Client: The site on this target is a chemical patchwork. Acidic and basic side chains alternate along a helix and a loop, and beside them runs a strand edge with a small greasy patch. A binder has to match each charge without burying one unpaired. The target is an ArsR family transcriptional regulator from Thermococcus peptonophilus, perhaps one domain of it, and the binder is a nanobody.

Target sequence: MCNERQCKPPENAPPKWLRLRNFVRALRFQTRWLIIECIGEDSRSTNEIYDCLTKKGEQLTKSGLYYHLSELKNAGIIEVAGYIEDGAGAPEKLWKLKTKKIVINLVGEE

Starting nanobody: DVQLVESGGGLVQPGGSLRLSCAASGDISSINRMGWYRQAPGKQRELVATIYKDGRRAYADSVKGRFTISRDNAKNTVYLQMNSLRPEDTAVYYCNAPALSYDAPYVDYWGQGTLVTVSS

Backbone model:
């Protein structure tokens, strides 16, 4: 009945493999690692991240940056720390790392 | 190099007010914004507020409506007026200024920190 191509993960499979898959999908692009480096341990606006990437030699559009930021946010790697207000147009986001490390215990809790 | 010196921390009762100051000196031409972070024991440092040279401001949601950041450009000083203080505002408050380096993306400058304790 079950072979490797047709086996589904058990319904009670540990959440760990799903969390790992989601992090791998989010972090497999070098650009996203550079974004994490640009943010560091503090908060950076979208424009500050863009400037940082440009100085690192990335050739990225603003819309491309928004896409990468959205993917990192959806994966739980970054979050919005605040909004820059009192300027023209829509408020710009300040981004921060949601976590500094990812820990996945292969056995045991979590 | 840039030097940031905080002042104004102290002990205050819940519901009280404090005003923090941060004076910047040195090579400040590369600083576009200055602000405040805080760190409680065992927690990550978090943004409190930041203000740009052009007057734009950002606040953490936890302090909106209670804290006000302002700037005196002539003195290169930013202020944080903290009203309606709560025990959860207890932390070391750090002045911060990210500066664009020619050879690196951003280099953050930090003050030494000033302790704010909100306790009855």
């Amino acid at each position: 009945m079950c072979n490797e191509r047709q086996c589904k993960p058990p319904e009670n499979a540990p959440p760990k493999w799903l969390r790992l898959r989601n992090f791998v999908r989010a972090l497999r692009f070098q650009t996203r690692w550079l974004i994490i480096e640009c943010i560091g341990e503090d908060s950076r606006s979208t424009n500050e991240i863009y400037d940082c990437l440009t100085k690192k030699g990335e050739q990225l559009t603003k819309s491309g940056l928004y896409y990468h930021l959205s993917e990192l946010k959806n994966a739980g790697i970054i979050e919005v720390a605040g909004y820059i207000e009192d300027g023209a147009g829509a408020p710009e986001k300040l981004w921060k790392l949601k976590t500094k490390k990812i820990v996945i215990n292969l056995v045991g809790e979590e | 190099d840039v030097q940031l010196v905080e002042s104004g921390g102290g002990l205050v009762q819940p519901g009280g007010s404090l005003r923090l100051s941060c004076a910047a000196s040195g090579d400040i031409s590369s600083i576009n914004r200055m602000g405040w972070y805080r760190q409680a024991p065992g927690k990550q440092r978090e943004l409190v507020a930041t203000i740009y040279k052009d007057g734009r401001r950002a606040y953490a949601d936890s302090v909106k409506g209670r804290f006000t950041i302002s700037r005196d450009n002539a003195k290169n000083t930013v202020y944080l007026q903290m009203n309606s203080l709560r025990p959860e505002d207890t932390a070391v408050y750090y002045c911060n200024a990210p500066a664009l380096s020619y050879d690196a993306p951003y280099v953050d400058y930090w003050g030494q920190g000033t302790l704010v304790t909100v306790s009855s």

How does the parent sequence meet that surface?

Consultant: By prediction only: the structures are modelled, and every verdict on binding comes from a computed interface score, not an experiment. Numbering simply counts along each chain. In the model, binder Arg33 (CDR1) pairs with target Glu48 and hydrogen-bonds to the backbone of Ser43. In CDR2, Arg56 and Ala58 cover target Ile84, while Arg57 pairs with Asp86. In CDR3, Leu100, Pro105 and Tyr106 lie along the target helix, and Asp108 faces both Arg44 and Asp42.

Client: Round one is R56L+A58S, both in CDR2. What happens?

Consultant: It is a large predicted loss, so the parent sequence stays. Arg56 and Ala58 both rest against target Ile84 beforehand. The variant has no pose reliable enough to show what replaces those contacts. Perhaps polar Ser58 suits greasy Ile84 less well, but the two changes can't be separated.

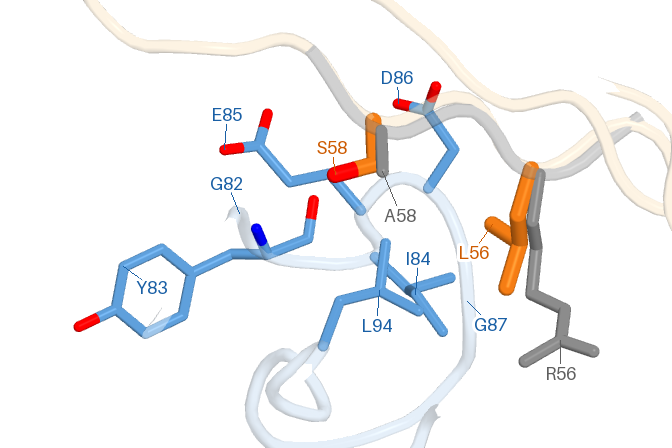
R56L and A58S laid onto the earlier pose, with old side chains gray, new ones orange and target residues, including Ile84 and Gly87, blue. Only one of the repeated predictions is pictured each time, with dashes for its possible hydrogen bonds; the text goes by what most predictions agree on, which may be fewer bonds.

Client: Next, R33I+Y59R: CDR1 loses an arginine and the end of CDR2 gains one.

Consultant: This pair ranks far worse in the prediction and isn't kept. Arg33 starts with a salt bridge to target Glu48 and a hydrogen bond to the backbone of Ser43; Tyr59 has only marginal contact with the strand. Isoleucine can't offer a charge to Glu48, a likely part of the problem. Again the modelled pose is too uncertain to compare, and Y59R may contribute.

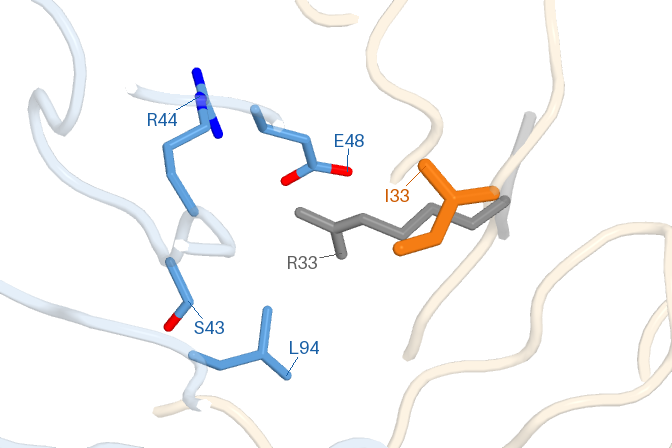
R33I laid onto the earlier pose, near target Ser43, Arg44, Glu48 and Leu94.

Client: R57K, in CDR2, keeps the positive charge. Does it matter?

Consultant: The prediction shows no clear change, and the parent sequence stands. The backbone pairing with target Glu85 survives, but the salt bridge from Arg57 to Asp86 is gone. That salt bridge therefore seems to add little to the computed score.

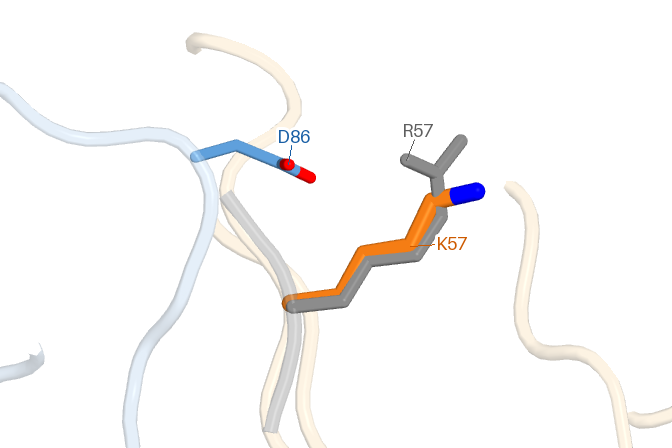
R57K beside target Asp86.

Client: Then A58L+Y106W, which enlarges one side chain in CDR2 and one in CDR3.

Consultant: A predicted loss, so neither goes forward. Leu58 trades Ala58's contact with target Ile84 for faint touches on Tyr83 and Leu94. Trp106 keeps Tyr106's contacts with Arg44 and Glu48, and adds Cys52 and a hydrogen bond to the backbone of Cys38. Yet the whole pose moves, and framework Tyr37 and Arg45 lose their contacts with Asp42. The extra bulk may force that shift, though which side chain is responsible stays open.

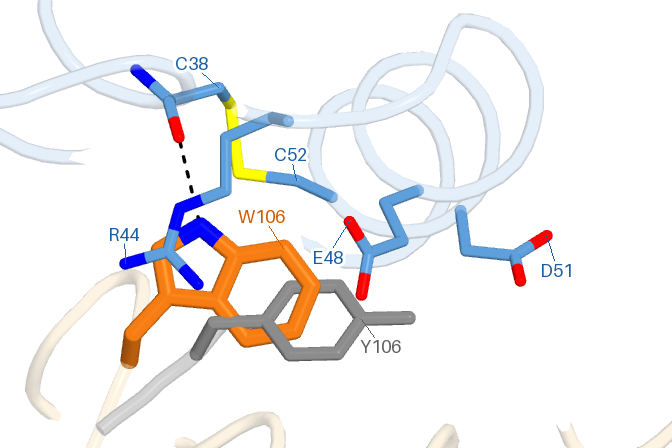
Y106W among target Cys38, Arg44, Glu48, Asp51 and Cys52.

Client: Y59M comes alone, swapping an aromatic ring for a flexible, greasy chain.

Consultant: It scores level with the parent sequence, within the doubt of the prediction, and isn't adopted. Tyr59 only grazes target Ala81, Gly82 and Tyr83 in this pose, and Met59 grazes Tyr83. With so little contact at stake, a flat result is unsurprising.

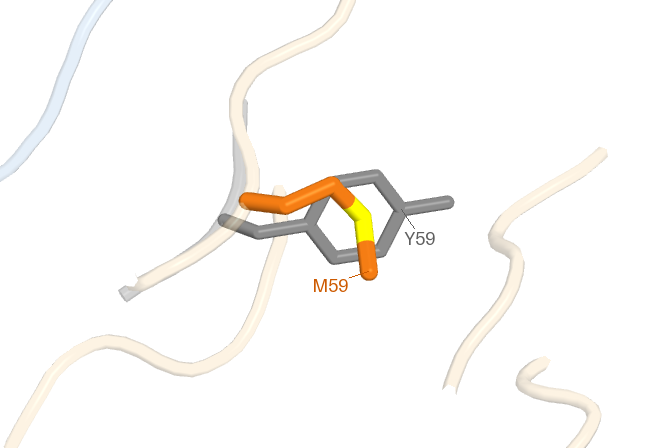
Y59M, with no target residue close enough to be drawn.

Client: R33S+A104G trims CDR1 and CDR3 together. How does it rank?

Consultant: Far worse, by prediction, and the parent sequence is unchanged. Ser33 is too short and uncharged to replace Arg33's salt bridge with target Glu48, which probably counts against it. Ala104 has only slight contact with Lys55, but glycine could also loosen the loop. No dependable pose exists to settle the split.

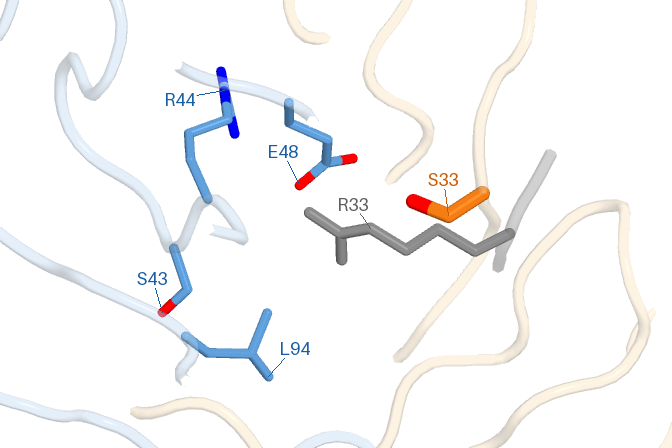
R33S near target Ser43, Arg44, Glu48 and Leu94.

Client: R33S returns with a different partner, R56W in CDR2.

Consultant: Another large predicted loss, and not carried forward. Two arginines disappear at once: Arg33, paired with target Glu48, and Arg56, which lies over Ile84 and Gly87. Losing the charge at 33 is a plausible cause, but tryptophan at 56 is untested alone, and the modelled pose is again unreliable.

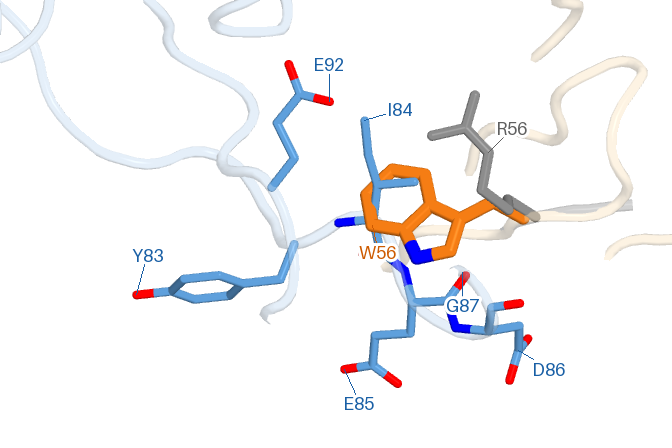
R56W laid onto the earlier pose, near target Ile84, Glu85, Asp86, Gly87 and Glu92.

Client: D108K reverses a charge near the end of CDR3. What does that do?

Consultant: It ranks better in the prediction and becomes the parent sequence. Asp108 has a salt bridge with target Arg44 but also sits close to Asp42, a like charge. Lys108 gives up the Arg44 pairing, rests against Asp42 and hydrogen-bonds to the backbone of Glu41. Relief of the repulsion is the likely reason. Arg33 also gains a salt bridge with Asp42.

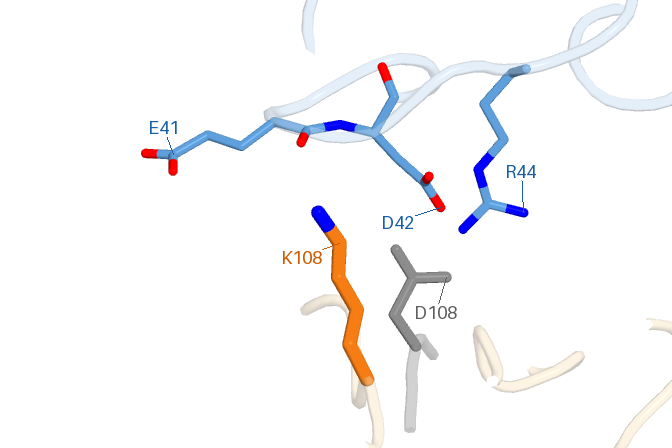
D108K among target Glu41, Asp42 and Arg44.

Client: On that new parent, R33S+Y102D pairs the CDR1 change with an acid in CDR3.

Consultant: A predicted loss, so the Lys108 parent holds. Arg33 now bridges both target Asp42 and Glu48, and Ser33 keeps no steady contact. Tyr102 leaves Cys52 and Lys55, and Asp102 finds nothing lasting in return. The vanished arginine charge is a reasonable suspect, but this pair alone doesn't prove it.

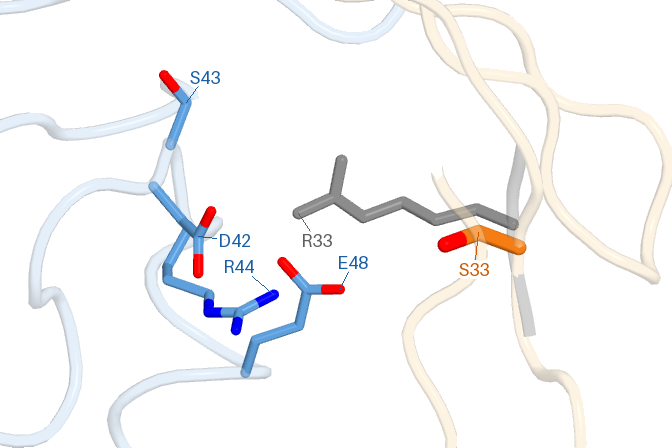
R33S near target Asp42, Ser43, Arg44 and Glu48.

Client: D103G, also in CDR3, removes a charged side chain altogether.

Consultant: No clear change is predicted, and the parent sequence remains. Asp103 merely brushes target Lys55, and so does Gly103. Elsewhere Arg33's salt bridge with Asp42 and Lys108's hydrogen bond to the backbone of Glu41 drop out. The contacts don't explain why the score holds despite that.

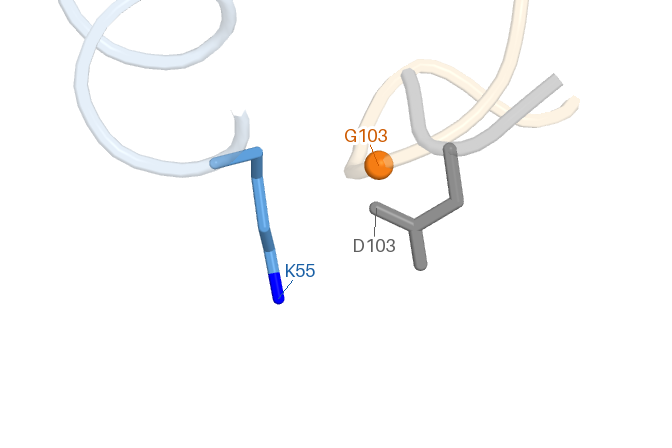
D103G near target Lys55.

Client: Y59N+K108R changes CDR2 and keeps a positive charge in CDR3.

Consultant: This scores far below the parent sequence in the prediction and is dropped. In the current pose, Tyr59 pairs backbone to backbone with target Tyr83 and lies against Glu85; Asn59 only grazes Glu85. Arg108 still touches Asp42 but loses the hydrogen bond to Glu41's backbone. Small, polar asparagine may be a poor stand-in for the ring, though the arginine could share the blame.

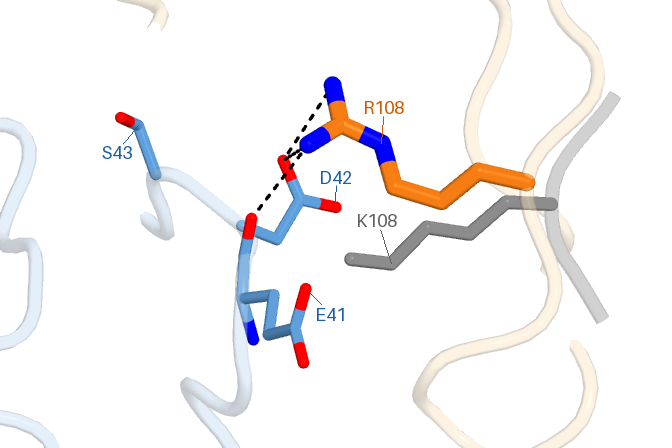
K108R near target Glu41, Asp42 and Ser43.

Client: A58G+K108S makes both positions smaller. Which way does it go?

Consultant: It is a predicted gain, and both changes enter the parent sequence. Gly58 has weaker contact with target Ile84 and Leu94 than Ala58 had. Ser108 swaps Lys108's contacts for a hydrogen bond to Asp42, while Arg33 loses its salt bridge there. On paper more is lost than won, so the contacts don't account for the gain, nor show which change brings it.

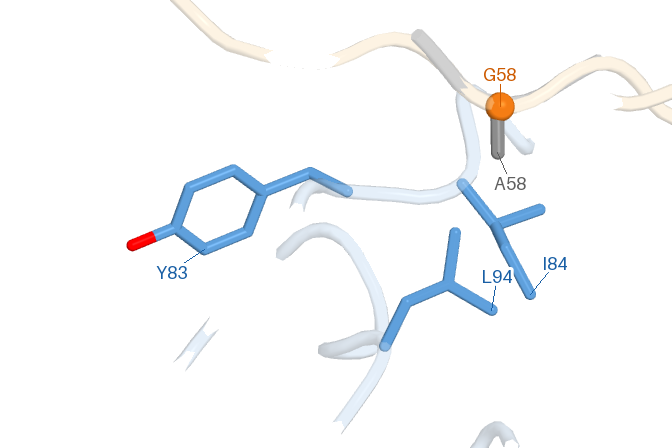
A58G near target Tyr83, Ile84 and Leu94.

Client: Y102D+D103G now moves the acid one place along CDR3.

Consultant: The prediction puts it about level, so the parent sequence is kept. Tyr102 gives up its contact with target Cys52, and Asp102 comes only loosely near Lys55. Gly103 adds a faint touch on Lys56. Framework Lys64 also loses its salt bridge with Glu85. An acid near Lys55 makes sense by charge, but here it forms no firm pairing.

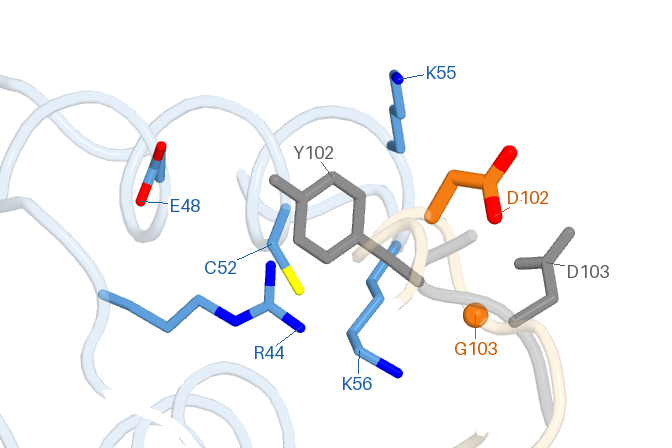
Y102D and D103G near target Arg44, Glu48, Cys52, Lys55 and Lys56.

Client: And D103G by itself on this parent?

Consultant: Again no clear predicted difference, and no new parent. Neither Asp103 nor Gly103 holds a steady contact with the target, which fits the flat result. Tyr37's hydrogen bond to Asp42 is lost without visible cost.

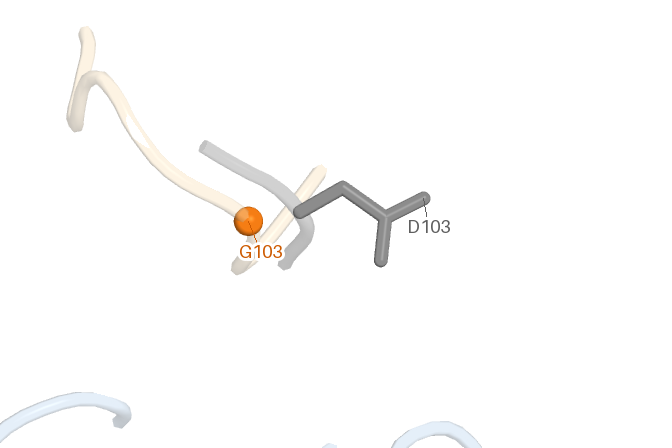
D103G, with no target residue close enough to be drawn.

Client: S101T+D103G adds a methyl group next door.

Consultant: It ranks about the same in the prediction, leaving the parent sequence in place. Neither position has a lasting target contact before or after. Tyr37 loses its hydrogen bond to Asp42 and Lys64 its salt bridge with Glu85, yet the score barely responds.

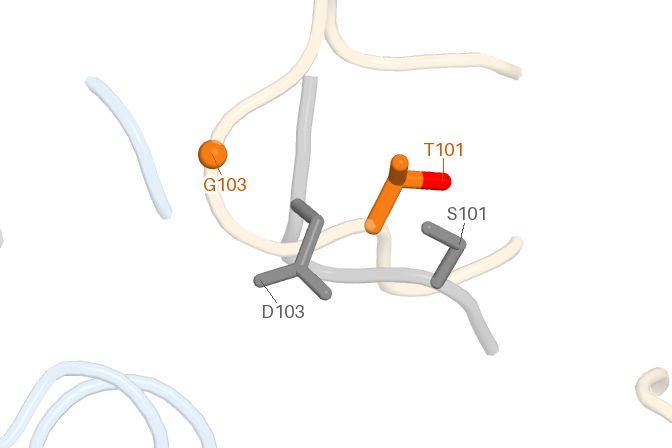
S101T and D103G, with no target residue close enough to be drawn.

Client: Y59F removes only the hydroxyl from the tyrosine in CDR2.

Consultant: No clear change is predicted, and tyrosine stays. Phe59 keeps both the backbone pairing with target Tyr83 and the contact with Glu85. The ring is retained, so the hydroxyl looks dispensable.

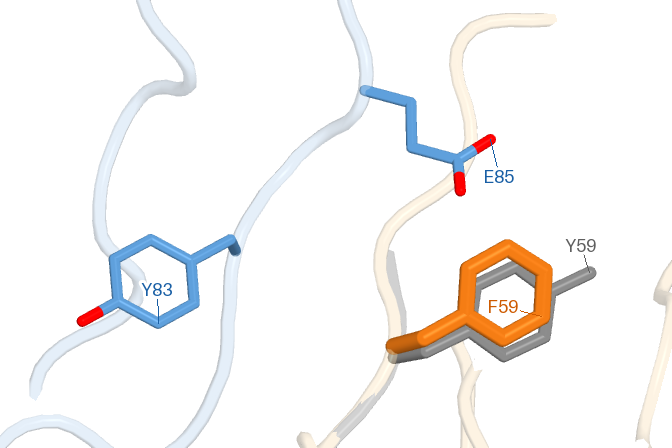
Y59F against target Tyr83 and Glu85.

Client: Y102D+P105I puts an acid and a greasy side chain into CDR3.

Consultant: A predicted gain, and the pair becomes the parent sequence. Asp102 now forms a salt bridge with target Lys55, where Tyr102 touched Cys52. Ile105 reaches Glu37, while Pro105 had no steady contact. Leu100 also meets Cys52, though some hydrogen bonds at Tyr37 and Ala99 are lost. The opposite charges at 102 and Lys55 offer a sensible reason, but credit can't be divided between the two changes.

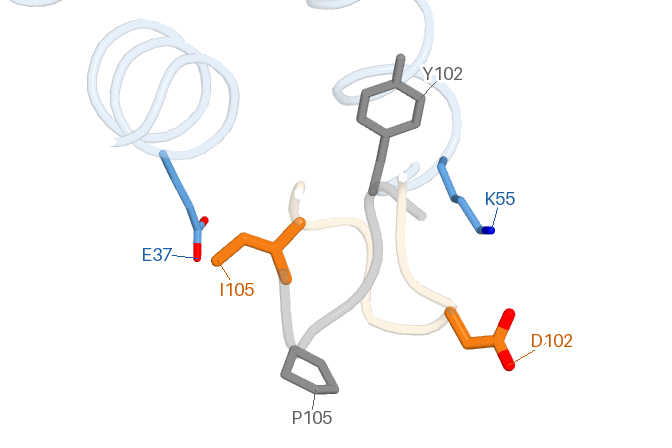
Y102D and P105I, with the old binder laid onto the new pose, near target Glu37 and Lys55.

Client: S101T+D103G is tried once more, on this parent.

Consultant: This time it ranks worse in the prediction and is left out. Ser101's backbone hydrogen bond to target Lys55 disappears, as do Asp102's salt bridge with Lys55 and Ala104's backbone hydrogen bond to Lys56. The same pair is neutral on the earlier parent, where that salt bridge is absent, so the new loop may depend more on its exact shape.

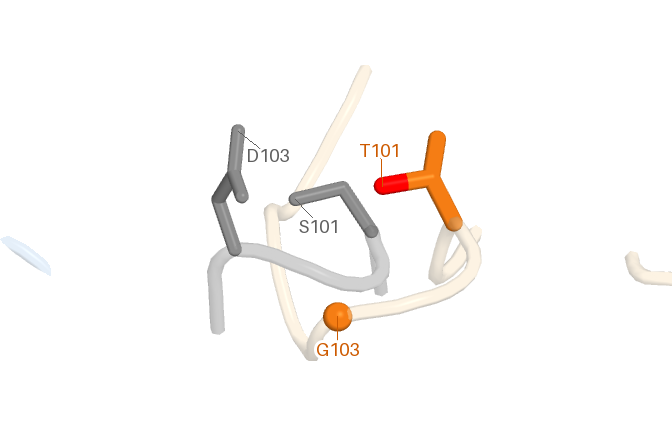
S101T and D103G in the later parent, with no target residue close enough to be drawn.

Client: So which design finishes on top?

Consultant: The one from Y102D+P105I. It carries A58G, Y102D, P105I and D108S relative to the start, and is predicted to rank far better than that start.

Final nanobody: DVQLVESGGGLVQPGGSLRLSCAASGDISSINRMGWYRQAPGKQRELVATIYKDGRRGYADSVKGRFTISRDNAKNTVYLQMNSLRPEDTAVYYCNAPALSDDAIYVSYWGQGTLVTVSS

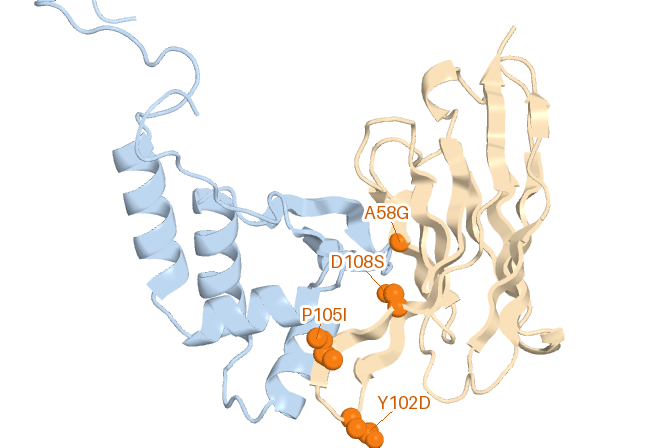
The whole final complex, with the target pale blue, the binder pale orange and the side chains that differ from the start as orange spheres.

Client: What does this target want from a binder, then?

Consultant: The predictions favor a long, positive side chain at 33, facing Glu48 and Ser43. Every round that removes Arg33 loses, though always alongside another change. At 108 they favor avoiding an acid beside Asp42: lysine alone improves on aspartate, and serine arrives with a further gain.

At 59, an aromatic ring is a safe choice. Phenylalanine matches tyrosine, and methionine does so in the early pose, while arginine and asparagine appear only in losing pairs. Arg56 covers Ile84, and both rounds that replace it lose badly, but never in isolation. Position 57 tolerates lysine. At 58, glycine features in a gain and serine and leucine in losses, all in combination.

Along the helix, CDR3 does well with Leu100 against Cys52, an acid at 102 facing Lys55, and a greasy residue at 105. The acid helps only in company with P105I, so treat those two as a set. Tyr106 is best left alone, since its one replacement comes with a shifted pose. Asp103 is replaceable on its own in the earlier parents, but changing it together with Ser101 is best avoided once the loop is settled on Lys55 and Lys56.